# Designing an antibody Fv against a putative Se/S carrier domain

An arginine on a helix is the most distinctive residue of this site, which also takes in neighbouring strands and a loop with adjacent cysteines. The target is a putative Se/S carrier protein-like domain-containing protein from Caloramator mitchellensis, and the binder is an antibody Fv.

Target sequence: MRNYILFTSYNNGLRLSSILKDSGIKHTISPTPRELSTCCGISIMYEKNDEDEIKRLVEEKKVEVLGFFTLDKEIKSFYK

Starting Fv: VH: QVQLQQSGAELVKPGASVKLSCKASGYDFTFYRMHWVKQRPGQGLEWIGEIFPYTGEINYNQIFEGKATLTVDKSSTTAYLQLSSLTSEDSAVYYCAREDLSLERVDYWGQGTSVTVSS VL: DIVMTQSPSSLTVTAGEKVTMTCKSSQSLVGLLHPNRLVTWYQQIPGQPPKLLIYWASTRYSGVPDRFTGSGSGTDFTLTISSVQAEDLAVYYCQNLLGETVTFGVGTKLELK

Predicted starting complex, target first:
Amino acid sequence: MRNYILFTSYNNGLRLSSILKDSGIKHTISPTPRELSTCCGISIMYEKNDEDEIKRLVEEKKVEVLGFFTLDKEIKSFYK
Amino acid sequence: QVQLQQSGAELVKPGASVKLSCKASGYDFTFYRMHWVKQRPGQGLEWIGEIFPYTGEINYNQIFEGKATLTVDKSSTTAYLQLSSLTSEDSAVYYCAREDLSLERVDYWGQGTSVTVSS
Amino acid sequence: DIVMTQSPSSLTVTAGEKVTMTCKSSQSLVGLLHPNRLVTWYQQIPGQPPKLLIYWASTRYSGVPDRFTGSGSGTDFTLTISSVQAEDLAVYYCQNLLGETVTFGVGTKLELK
Repeated sequence: MRNYILFTSYNNGLRLSSILKDSGIKHTISPTPRELSTCCGISIMYEKNDEDEIKRLVEEKKVEVLGFFTLDKEIKSFYK
Repeated sequence: QVQLQQSGAELVKPGASVKLSCKASGYDFTFYRMHWVKQRPGQGLEWIGEIFPYTGEINYNQIFEGKATLTVDKSSTTAYLQLSSLTSEDSAVYYCAREDLSLERVDYWGQGTSVTVSS
Repeated sequence: DIVMTQSPSSLTVTAGEKVTMTCKSSQSLVGLLHPNRLVTWYQQIPGQPPKLLIYWASTRYSGVPDRFTGSGSGTDFTLTISSVQAEDLAVYYCQNLLGETVTFGVGTKLELK
């Protein structure tokens, strides 16, 4: 299971990433899965257990997001 | 103007490795996926995989896992395809192509690099 | 995994004729915001790299002549050339972009008499 936050702009995605980093919340900026493709090419991948806290931060910091989505996907290969 | 300039033709021996390059210019390299595609003489297009330079995230066609390795160098805006344990079946033209993630559009292709594996 | 099935494998026609080639996907190619997306057509002229012809099933890429028309939805897609010209001698590939793996059709080769 993979959990994604989608955005309408790169700036919204980068801003939320900065807020999550400052709060010590594990996340990854990832290409938006093509199944969820919208108008923004990046998304934030996060752990489900952190979802309620992330939603609270989004509301508190007034970050514009398109939504929260879950896909049944395997872990991608990763190169440093 | 977007440009993908690929490295020159390779003549290599069976069992060797080769590393092909694709130099990108004219756009923000880090936020566009780079694809690699193989085409054997007289045959169709075969997708090898894709890499997202910002994170290094990769998806491989499973038949190329173990054969192909995708990397990027963000400072030189260059994508690389390494092919290992070469056989005659690896003789082909290899293309890089960029994808605009917002439009889901693979819009620019490199000129191709010919790899010939011979004893 | 999505399979893209192209037909016919080749066509031989006279210049000026209308040609139609098809591409069928094994599953519906629908995105969240763009319900008729993710089919892309490429033209590959002999000795050249592929080039983008049509994206989102029916949108012509910049510089593509309007004799090229993409259409279709769901699983059935077509590329039509309304009046074939000599420079249209090429192989035409369809491609899906949905999911983690990218797949190409095997191509339709267009030849002129």

Structures and outcomes are both computed, with each mutation's effect inferred from the modelled interface rather than measured. Each step is compared with the parent sequence, the best design up to that point. Numbering is sequential along each chain. Binder residues carry the prefix VH or VL, and residues without one belong to the target.

## 1. VH position 52

The first mutation is F to Y at position 52 of VH, a CDR-H2 residue that rests against P31 and I42. It is predicted to be deleterious, and the variant cannot be placed reliably on the target. The added hydroxyl may be hard to accommodate against these nonpolar side chains.

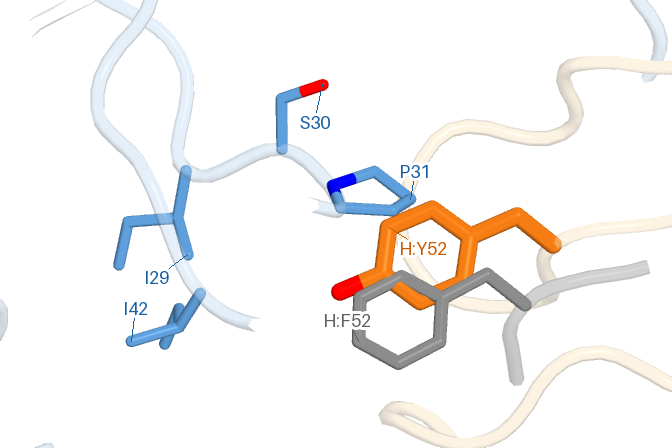
F to Y at VH position 52 near I29, S30, P31 and I42, with the old side chain in gray, the new one in orange and the target in blue. These views use one predicted model apiece and draw its polar contacts as dashes; the description keeps to bonds found in a majority of the models.

## 2. VH position 54 and VL positions 32 and 97

VH takes Y to I at position 54, while VL takes L to N at position 32 and L to D at position 97. In the parent sequence, VH Y54 touches I29, VL L32 touches L36 and F69, and VL L97 lies against R34, hydrogen-bonding to it through its backbone.

Predicted binding is weaker, with no dependable pose. Losing nonpolar surface is a plausible cause, though no single mutation can be blamed.

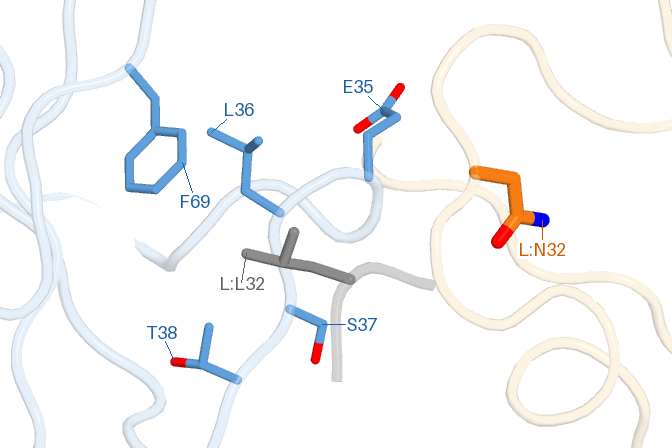
L to N at VL position 32, overlaid on the parent's pose near E35, L36, S37, T38 and F69.

## 3. VH positions 31, 56, 57 and 99

This step combines F to L at position 31, G to E at 56, E to D at 57 and E to A at 99, all in VH. VH F31 contacts Y10 and I42, and VH G56 pairs backbone to backbone with Y79. VH E57 hydrogen-bonds to S30 and touches F78, while VH E99 forms a salt bridge with R34.

The combination ranks worse, and its placement is uncertain. Alanine cannot keep the salt bridge, but the other mutations may matter as much.

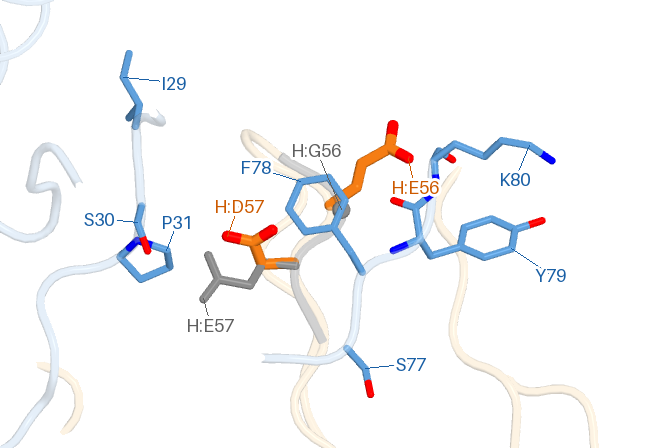
E to D at VH position 57 and G to E at 56, overlaid on the parent's pose near I29 to P31 and S77 to K80.

## 4. VH position 101

In CDR-H3, VH L101 sits against P31 and G41. The mutation, L to F at position 101, is predicted to be neutral, so the parent sequence stays.

The ring keeps G41 but trades P31 for Y10. Elsewhere, VH R33 reaches R34, VH F52 reaches S30, and VL E100 forms a salt bridge with K76. The extra bulk seems to redistribute contacts without improving the fit.

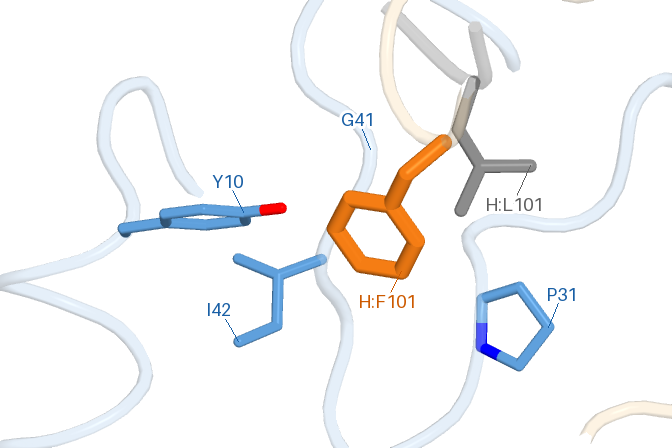
L to F at VH position 101, beside Y10, P31, G41 and I42.

## 5. VH positions 50 and 52 and VL position 100

Here E to L at position 50 and F to M at position 52 of VH accompany E to Q at position 100 of VL. The original residues supply, respectively, a salt bridge with R34, packing against P31 and I42, and contact with K73.

The result is a predicted loss with no trustworthy pose. Removing negative charge near basic target residues could be responsible, as could removing the aromatic ring.

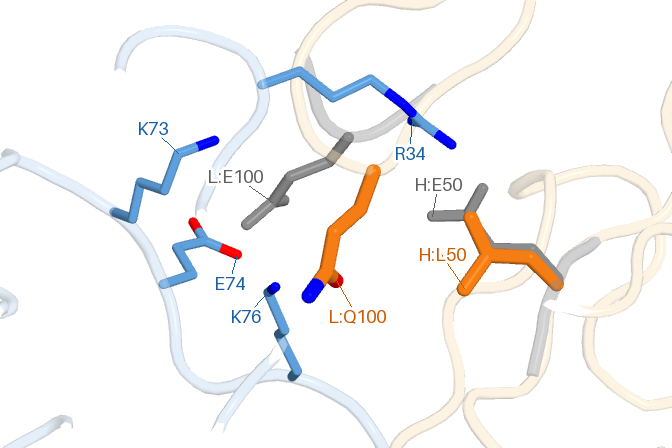
E to Q at VL position 100 and E to L at VH position 50, overlaid on the parent's pose near R34, K73, E74 and K76.

## 6. VH position 101

The leucine against P31 and G41 changes again, this time L to I at position 101 of VH. The variant ranks better and becomes the parent sequence.

Isoleucine touches the same residues, while VH E104 stops packing against S37. The contacts do not explain the gain. Possibly the β-branched shape suits this spot better than leucine or phenylalanine does.

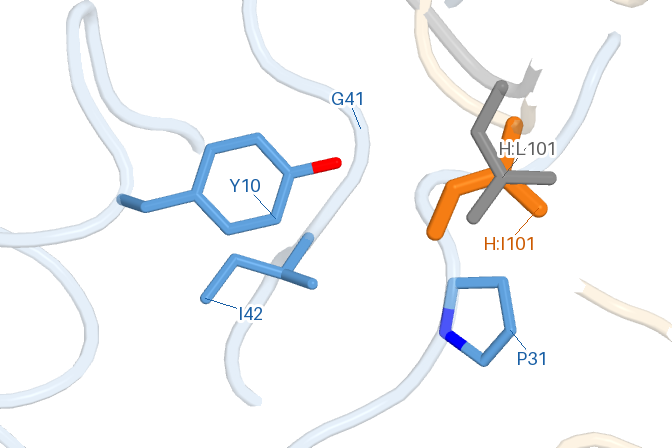
L to I at VH position 101, beside Y10, P31, G41 and I42.

## 7. VH position 50

E to Y at position 50 of VH replaces a CDR-H2 glutamate that forms a salt bridge with R34. Predicted binding is much weaker, and no reliable complex emerges.

Tyrosine removes the charge and adds bulk. Together with the leucine in step 5, this suggests that R34 needs an acidic partner here.

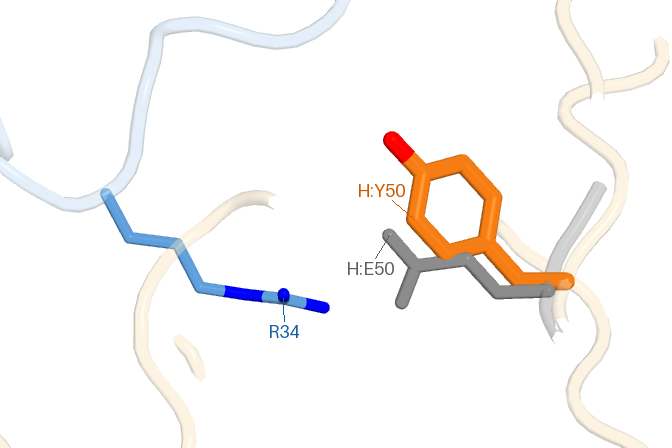
E to Y at VH position 50, overlaid on the parent's pose beside R34.

## 8. VH position 52 and VL positions 32, 37 and 99

F to M at position 52 of VH is joined in VL by L to S at position 32, R to T at 37 and G to L at 99. VH F52 currently touches P31. VL L32 contacts E35 and L36 and pairs with the E35 backbone, VL R37 hydrogen-bonds to S37, and the backbone of VL G99 hydrogen-bonds to R34.

A large predicted loss follows, leaving the pose unresolved. Leucine in place of glycine might crowd R34, but the effects cannot be separated.

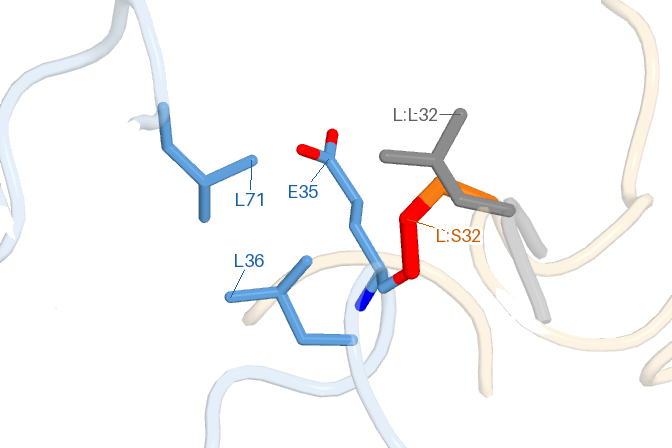
L to S at VL position 32, near E35, L36 and L71.

## 9. VH position 55

VH T55 in CDR-H2 leans on I29. Removing its methyl group, T to S at position 55, is predicted to be strongly beneficial, and the mutation is carried forward.

Serine only grazes T28, I29, F78 and Y79, so its own contacts do not account for the gain. The smaller side chain may let the loop settle more easily against the target's strands.

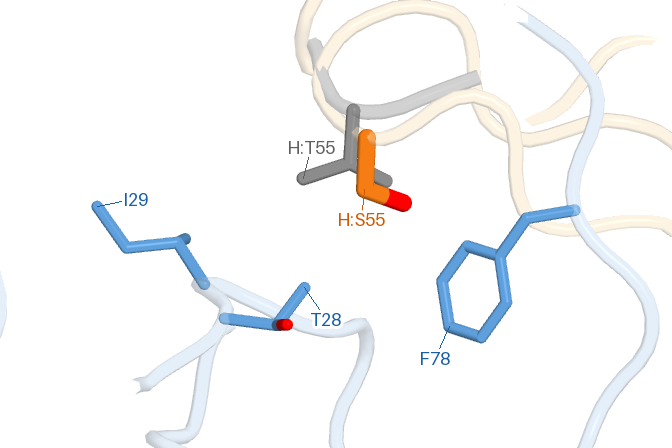
T to S at VH position 55, near T28, I29 and F78.

## 10. VL position 98

The next mutation is L to Y at position 98 of VL, where CDR-L3 meets E35. Predicted binding is stronger, and tyrosine is kept.

It too rests on E35, and VL L33 gains contact with F69. A broad ring with a polar tip may cover the glutamate better than leucine does.

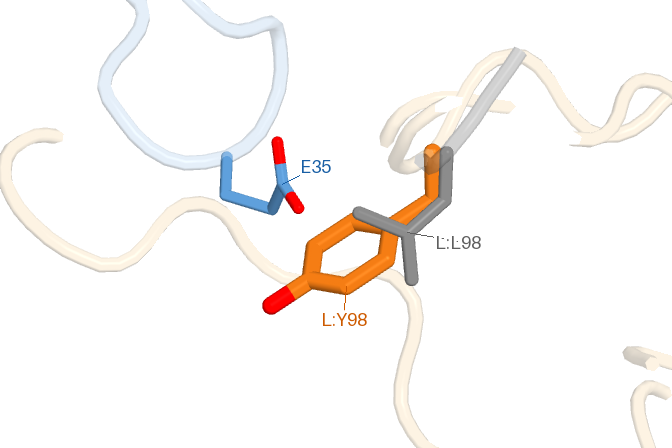
L to Y at VL position 98, beside E35.

## 11. VH position 33 and VL positions 34 and 97

R to K at position 33 of VH comes with H to Q at position 34 and L to M at position 97 of VL. VH R33 touches P31, with its positive charge close to R34. VL H34 brushes S37 and T38, and VL L97 contacts R34.

This variant ranks worse. Lysine keeps both the P31 contact and the like charge, methionine stays on R34, and glutamine finds no steady partner. CDR-L1 gains contacts with T38 but loses packing on E35 and F69, and VH E104 leaves R34. These shifts may underlie the loss.

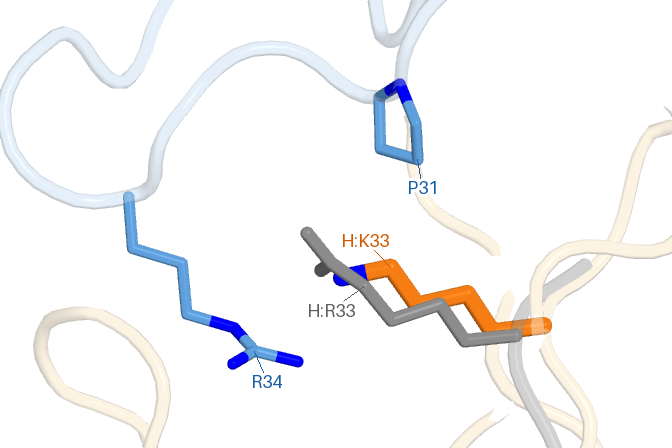
R to K at VH position 33, beside P31 and R34.

## 12. VH position 57

VH E57 now hydrogen-bonds to S30, forms a salt bridge with K76 and lies against F78. The mutation E to Y at position 57 is predicted to be strongly deleterious.

Tyrosine hydrogen-bonds to R2 and packs against S30, M45 and F78, while contacts shift in both chains. The new packing apparently cannot replace the glutamate's polar bonds to S30 and K76.

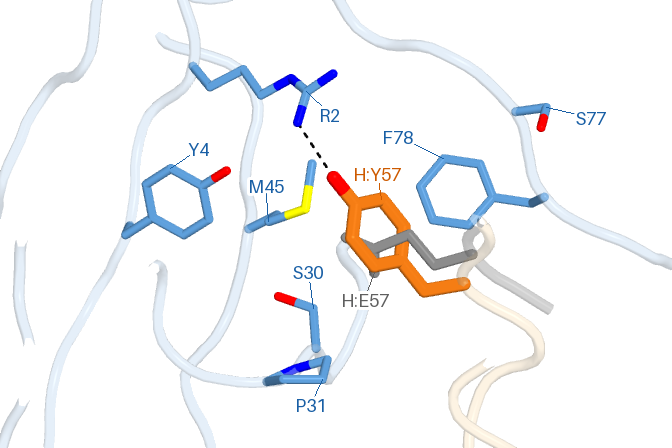
E to Y at VH position 57, among R2, Y4, S30, P31, M45, S77 and F78.

## 13. VL position 32

L to S at position 32 of VL is now made alone. The leucine contacts E35 and L36 and shares a backbone hydrogen bond with E35. The ranking is essentially unchanged, and the parent sequence is retained.

Serine makes only glancing contact with E35, and packing on F69 and R34 is lost elsewhere. New hydrogen bonds from VL R37 to the T38 backbone and from the VL L97 backbone to R34 may compensate. The loss in step 8 therefore probably owes more to its other mutations.

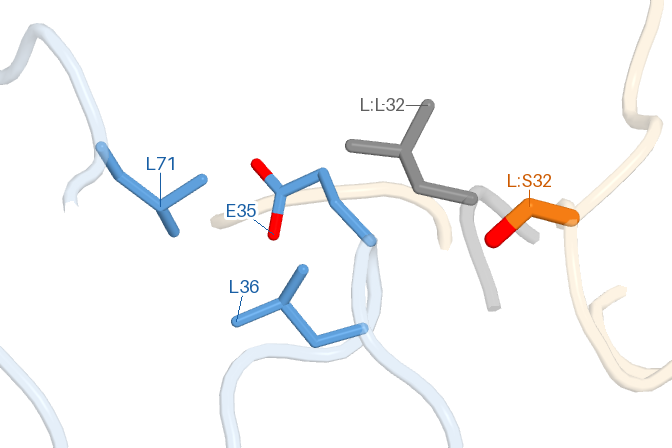
L to S at VL position 32, near E35, L36 and L71.

## 14. VH position 102 and VL positions 97 and 102

VH takes S to D at position 102, and VL takes L to M at position 97 and V to L at position 102. VH S102 skims Y10 and the C39 to G41 loop. VL L97 rests on R34, which VL V102 just reaches.

Together they give a predicted gain, and all pass into the parent sequence. Aspartate packs against Y10 and hydrogen-bonds to it and to the G41 backbone. VL L102 packs on R34 as VL M97 draws back, and VH S55 loses contact with F78. The new hydrogen bonds are an attractive explanation, but the aspartate is not tested alone.

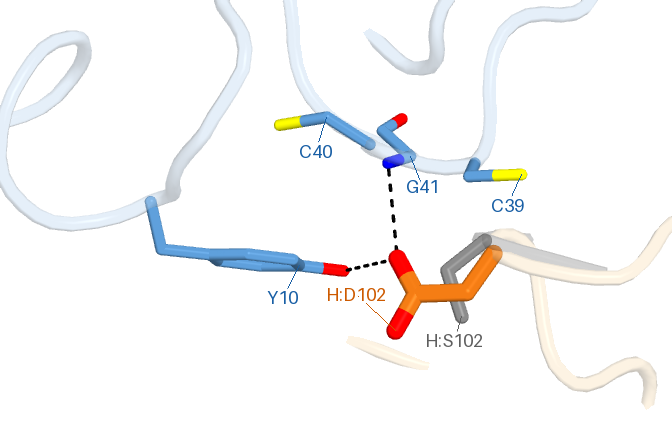
S to D at VH position 102, beside Y10, C39, C40 and G41.

## 15. VH positions 33 and 59 and VL position 32

The mutations are R to Q at position 33 and N to Y at position 59 of VH, plus L to R at position 32 of VL. VH R33 touches P31 and R34, VH N59 hydrogen-bonds to K76, and VL L32 contacts E35 and L36.

Predicted binding is weaker. Glutamine keeps P31, VL R32 forms a salt bridge with E35 but leaves L36, and tyrosine hydrogen-bonds to R2 while packing on K76. VH E57 loses its salt bridge with K76, and VH I51 loses contact with Y79. Disruption around K76 may outweigh the new bonds.

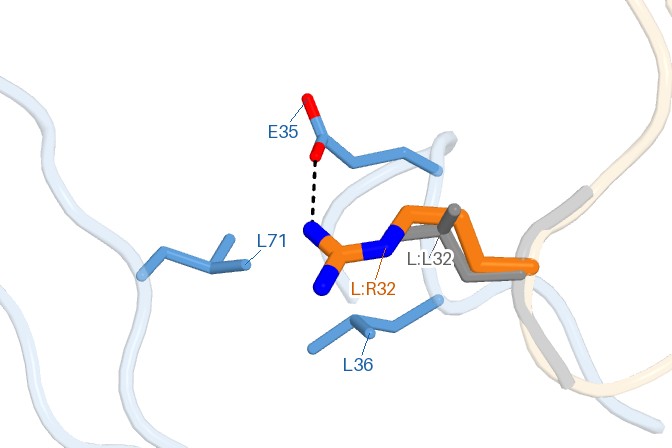
L to R at VL position 32, near E35, L36 and L71.

## 16. VH positions 56 and 102 and VL position 98

G to D at position 56 and D to E at position 102 of VH are combined with Y to T at position 98 of VL. VH G56 pairs with the Y79 backbone, VH D102 hydrogen-bonds to Y10 and G41, and VL Y98 covers E35.

The variant ranks far worse. VH D56 loses the backbone pairing and merely brushes S77 and F78, VH E102 touches Y10 without the hydrogen bonds, and VL T98 has no lasting contact. The VH E57 salt bridge with K76 also goes, although VL H34 gains a hydrogen bond to the S37 backbone. Any of these losses could contribute.

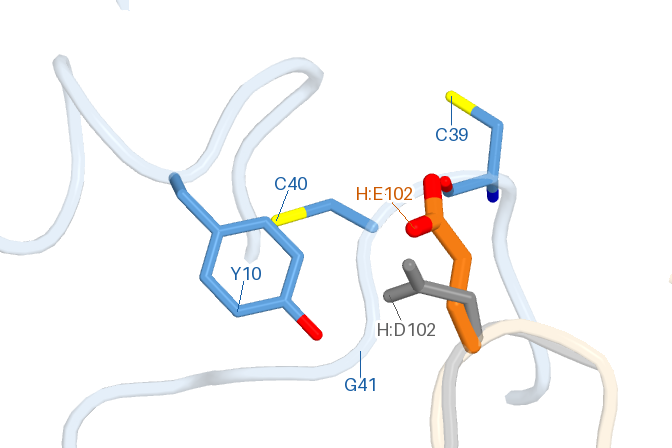
D to E at VH position 102, beside Y10, C39, C40 and G41.

## 17. VH positions 33 and 104 and VL positions 36 and 102

VH takes R to L at position 33 and E to N at position 104. VL takes N to K at position 36 and the reversion L to V at position 102. VH R33 touches P31 and R34, VH E104 touches R34 and hydrogen-bonds to S37, VL N36 grazes S37, and VL L102 lies on R34.

The set is predicted to be beneficial and is kept. Leucine retains P31 without placing a positive charge beside R34, asparagine still bonds to S37, and valine contacts R34. Lysine adds a hydrogen bond to the T38 backbone, while VL E100 loses a salt bridge with K73. Relief of repulsion may help, but the uncharged glutamine in step 15 was part of a loss, so the credit remains shared.

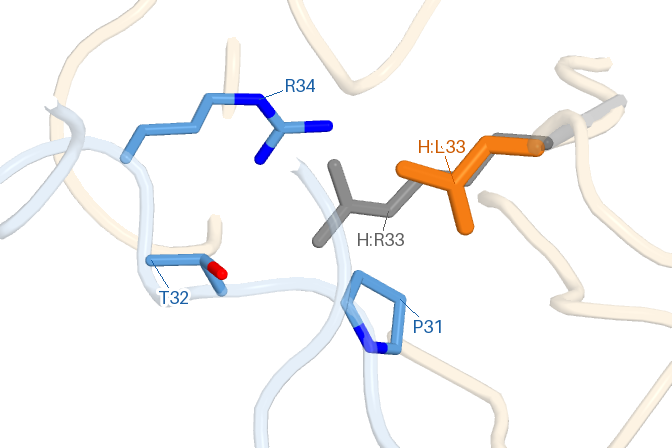
R to L at VH position 33, beside P31, T32 and R34.

## What the target wants

The design from step 17 is the best overall. It ranks far better than the starting Fv, and its interface is predicted with confidence. Its changes from the start are L33, S55, I101, D102 and N104 in VH, and K36, M97 and Y98 in VL.

Final Fv: VH: QVQLQQSGAELVKPGASVKLSCKASGYDFTFYLMHWVKQRPGQGLEWIGEIFPYSGEINYNQIFEGKATLTVDKSSTTAYLQLSSLTSEDSAVYYCAREDIDLNRVDYWGQGTSVTVSS VL: DIVMTQSPSSLTVTAGEKVTMTCKSSQSLVGLLHPKRLVTWYQQIPGQPPKLLIYWASTRYSGVPDRFTGSGSGTDFTLTISSVQAEDLAVYYCQNMYGETVTFGVGTKLELK

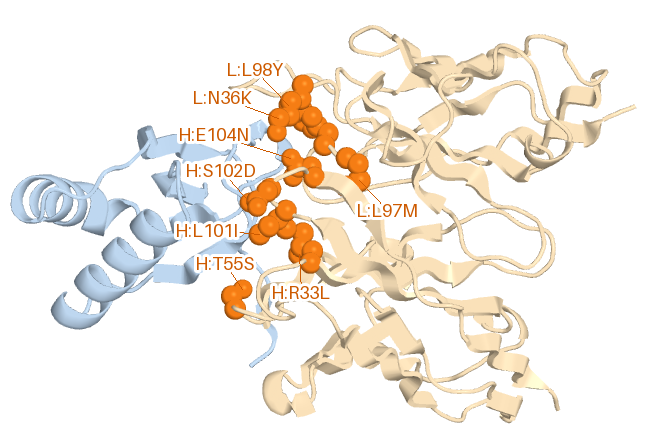
The final complex, with the target in pale blue, the binder in pale orange and side chains that differ from the start as orange spheres.

The predictions favor acidic partners for R34 at VH positions 50 and 99, supported by a backbone hydrogen bond from VL G99. The evidence is most direct for VH E50. Around P31 and I42 they favor nonpolar side chains, notably VH F52 and I101, alongside VH F31 and L33.

Along the target's strands, the favored CDR-H2 has a small serine at VH position 55 and a glutamate at 57 that reaches S30 and K76. The backbones of VH G56 and I58 pair with Y79 and S77. Tyrosine at VL position 98 suits E35. Aspartate at VH position 102 appears to suit Y10 and G41, though it is only tested in combination, and VL position 32 tolerates serine as well as leucine.

The clearest things to avoid are tyrosines at VH positions 50, 52 and 57, each of which weakens predicted binding on its own. Replacing the glycines at VH position 56 and VL position 99 also looks risky, although that evidence comes only from combined mutations.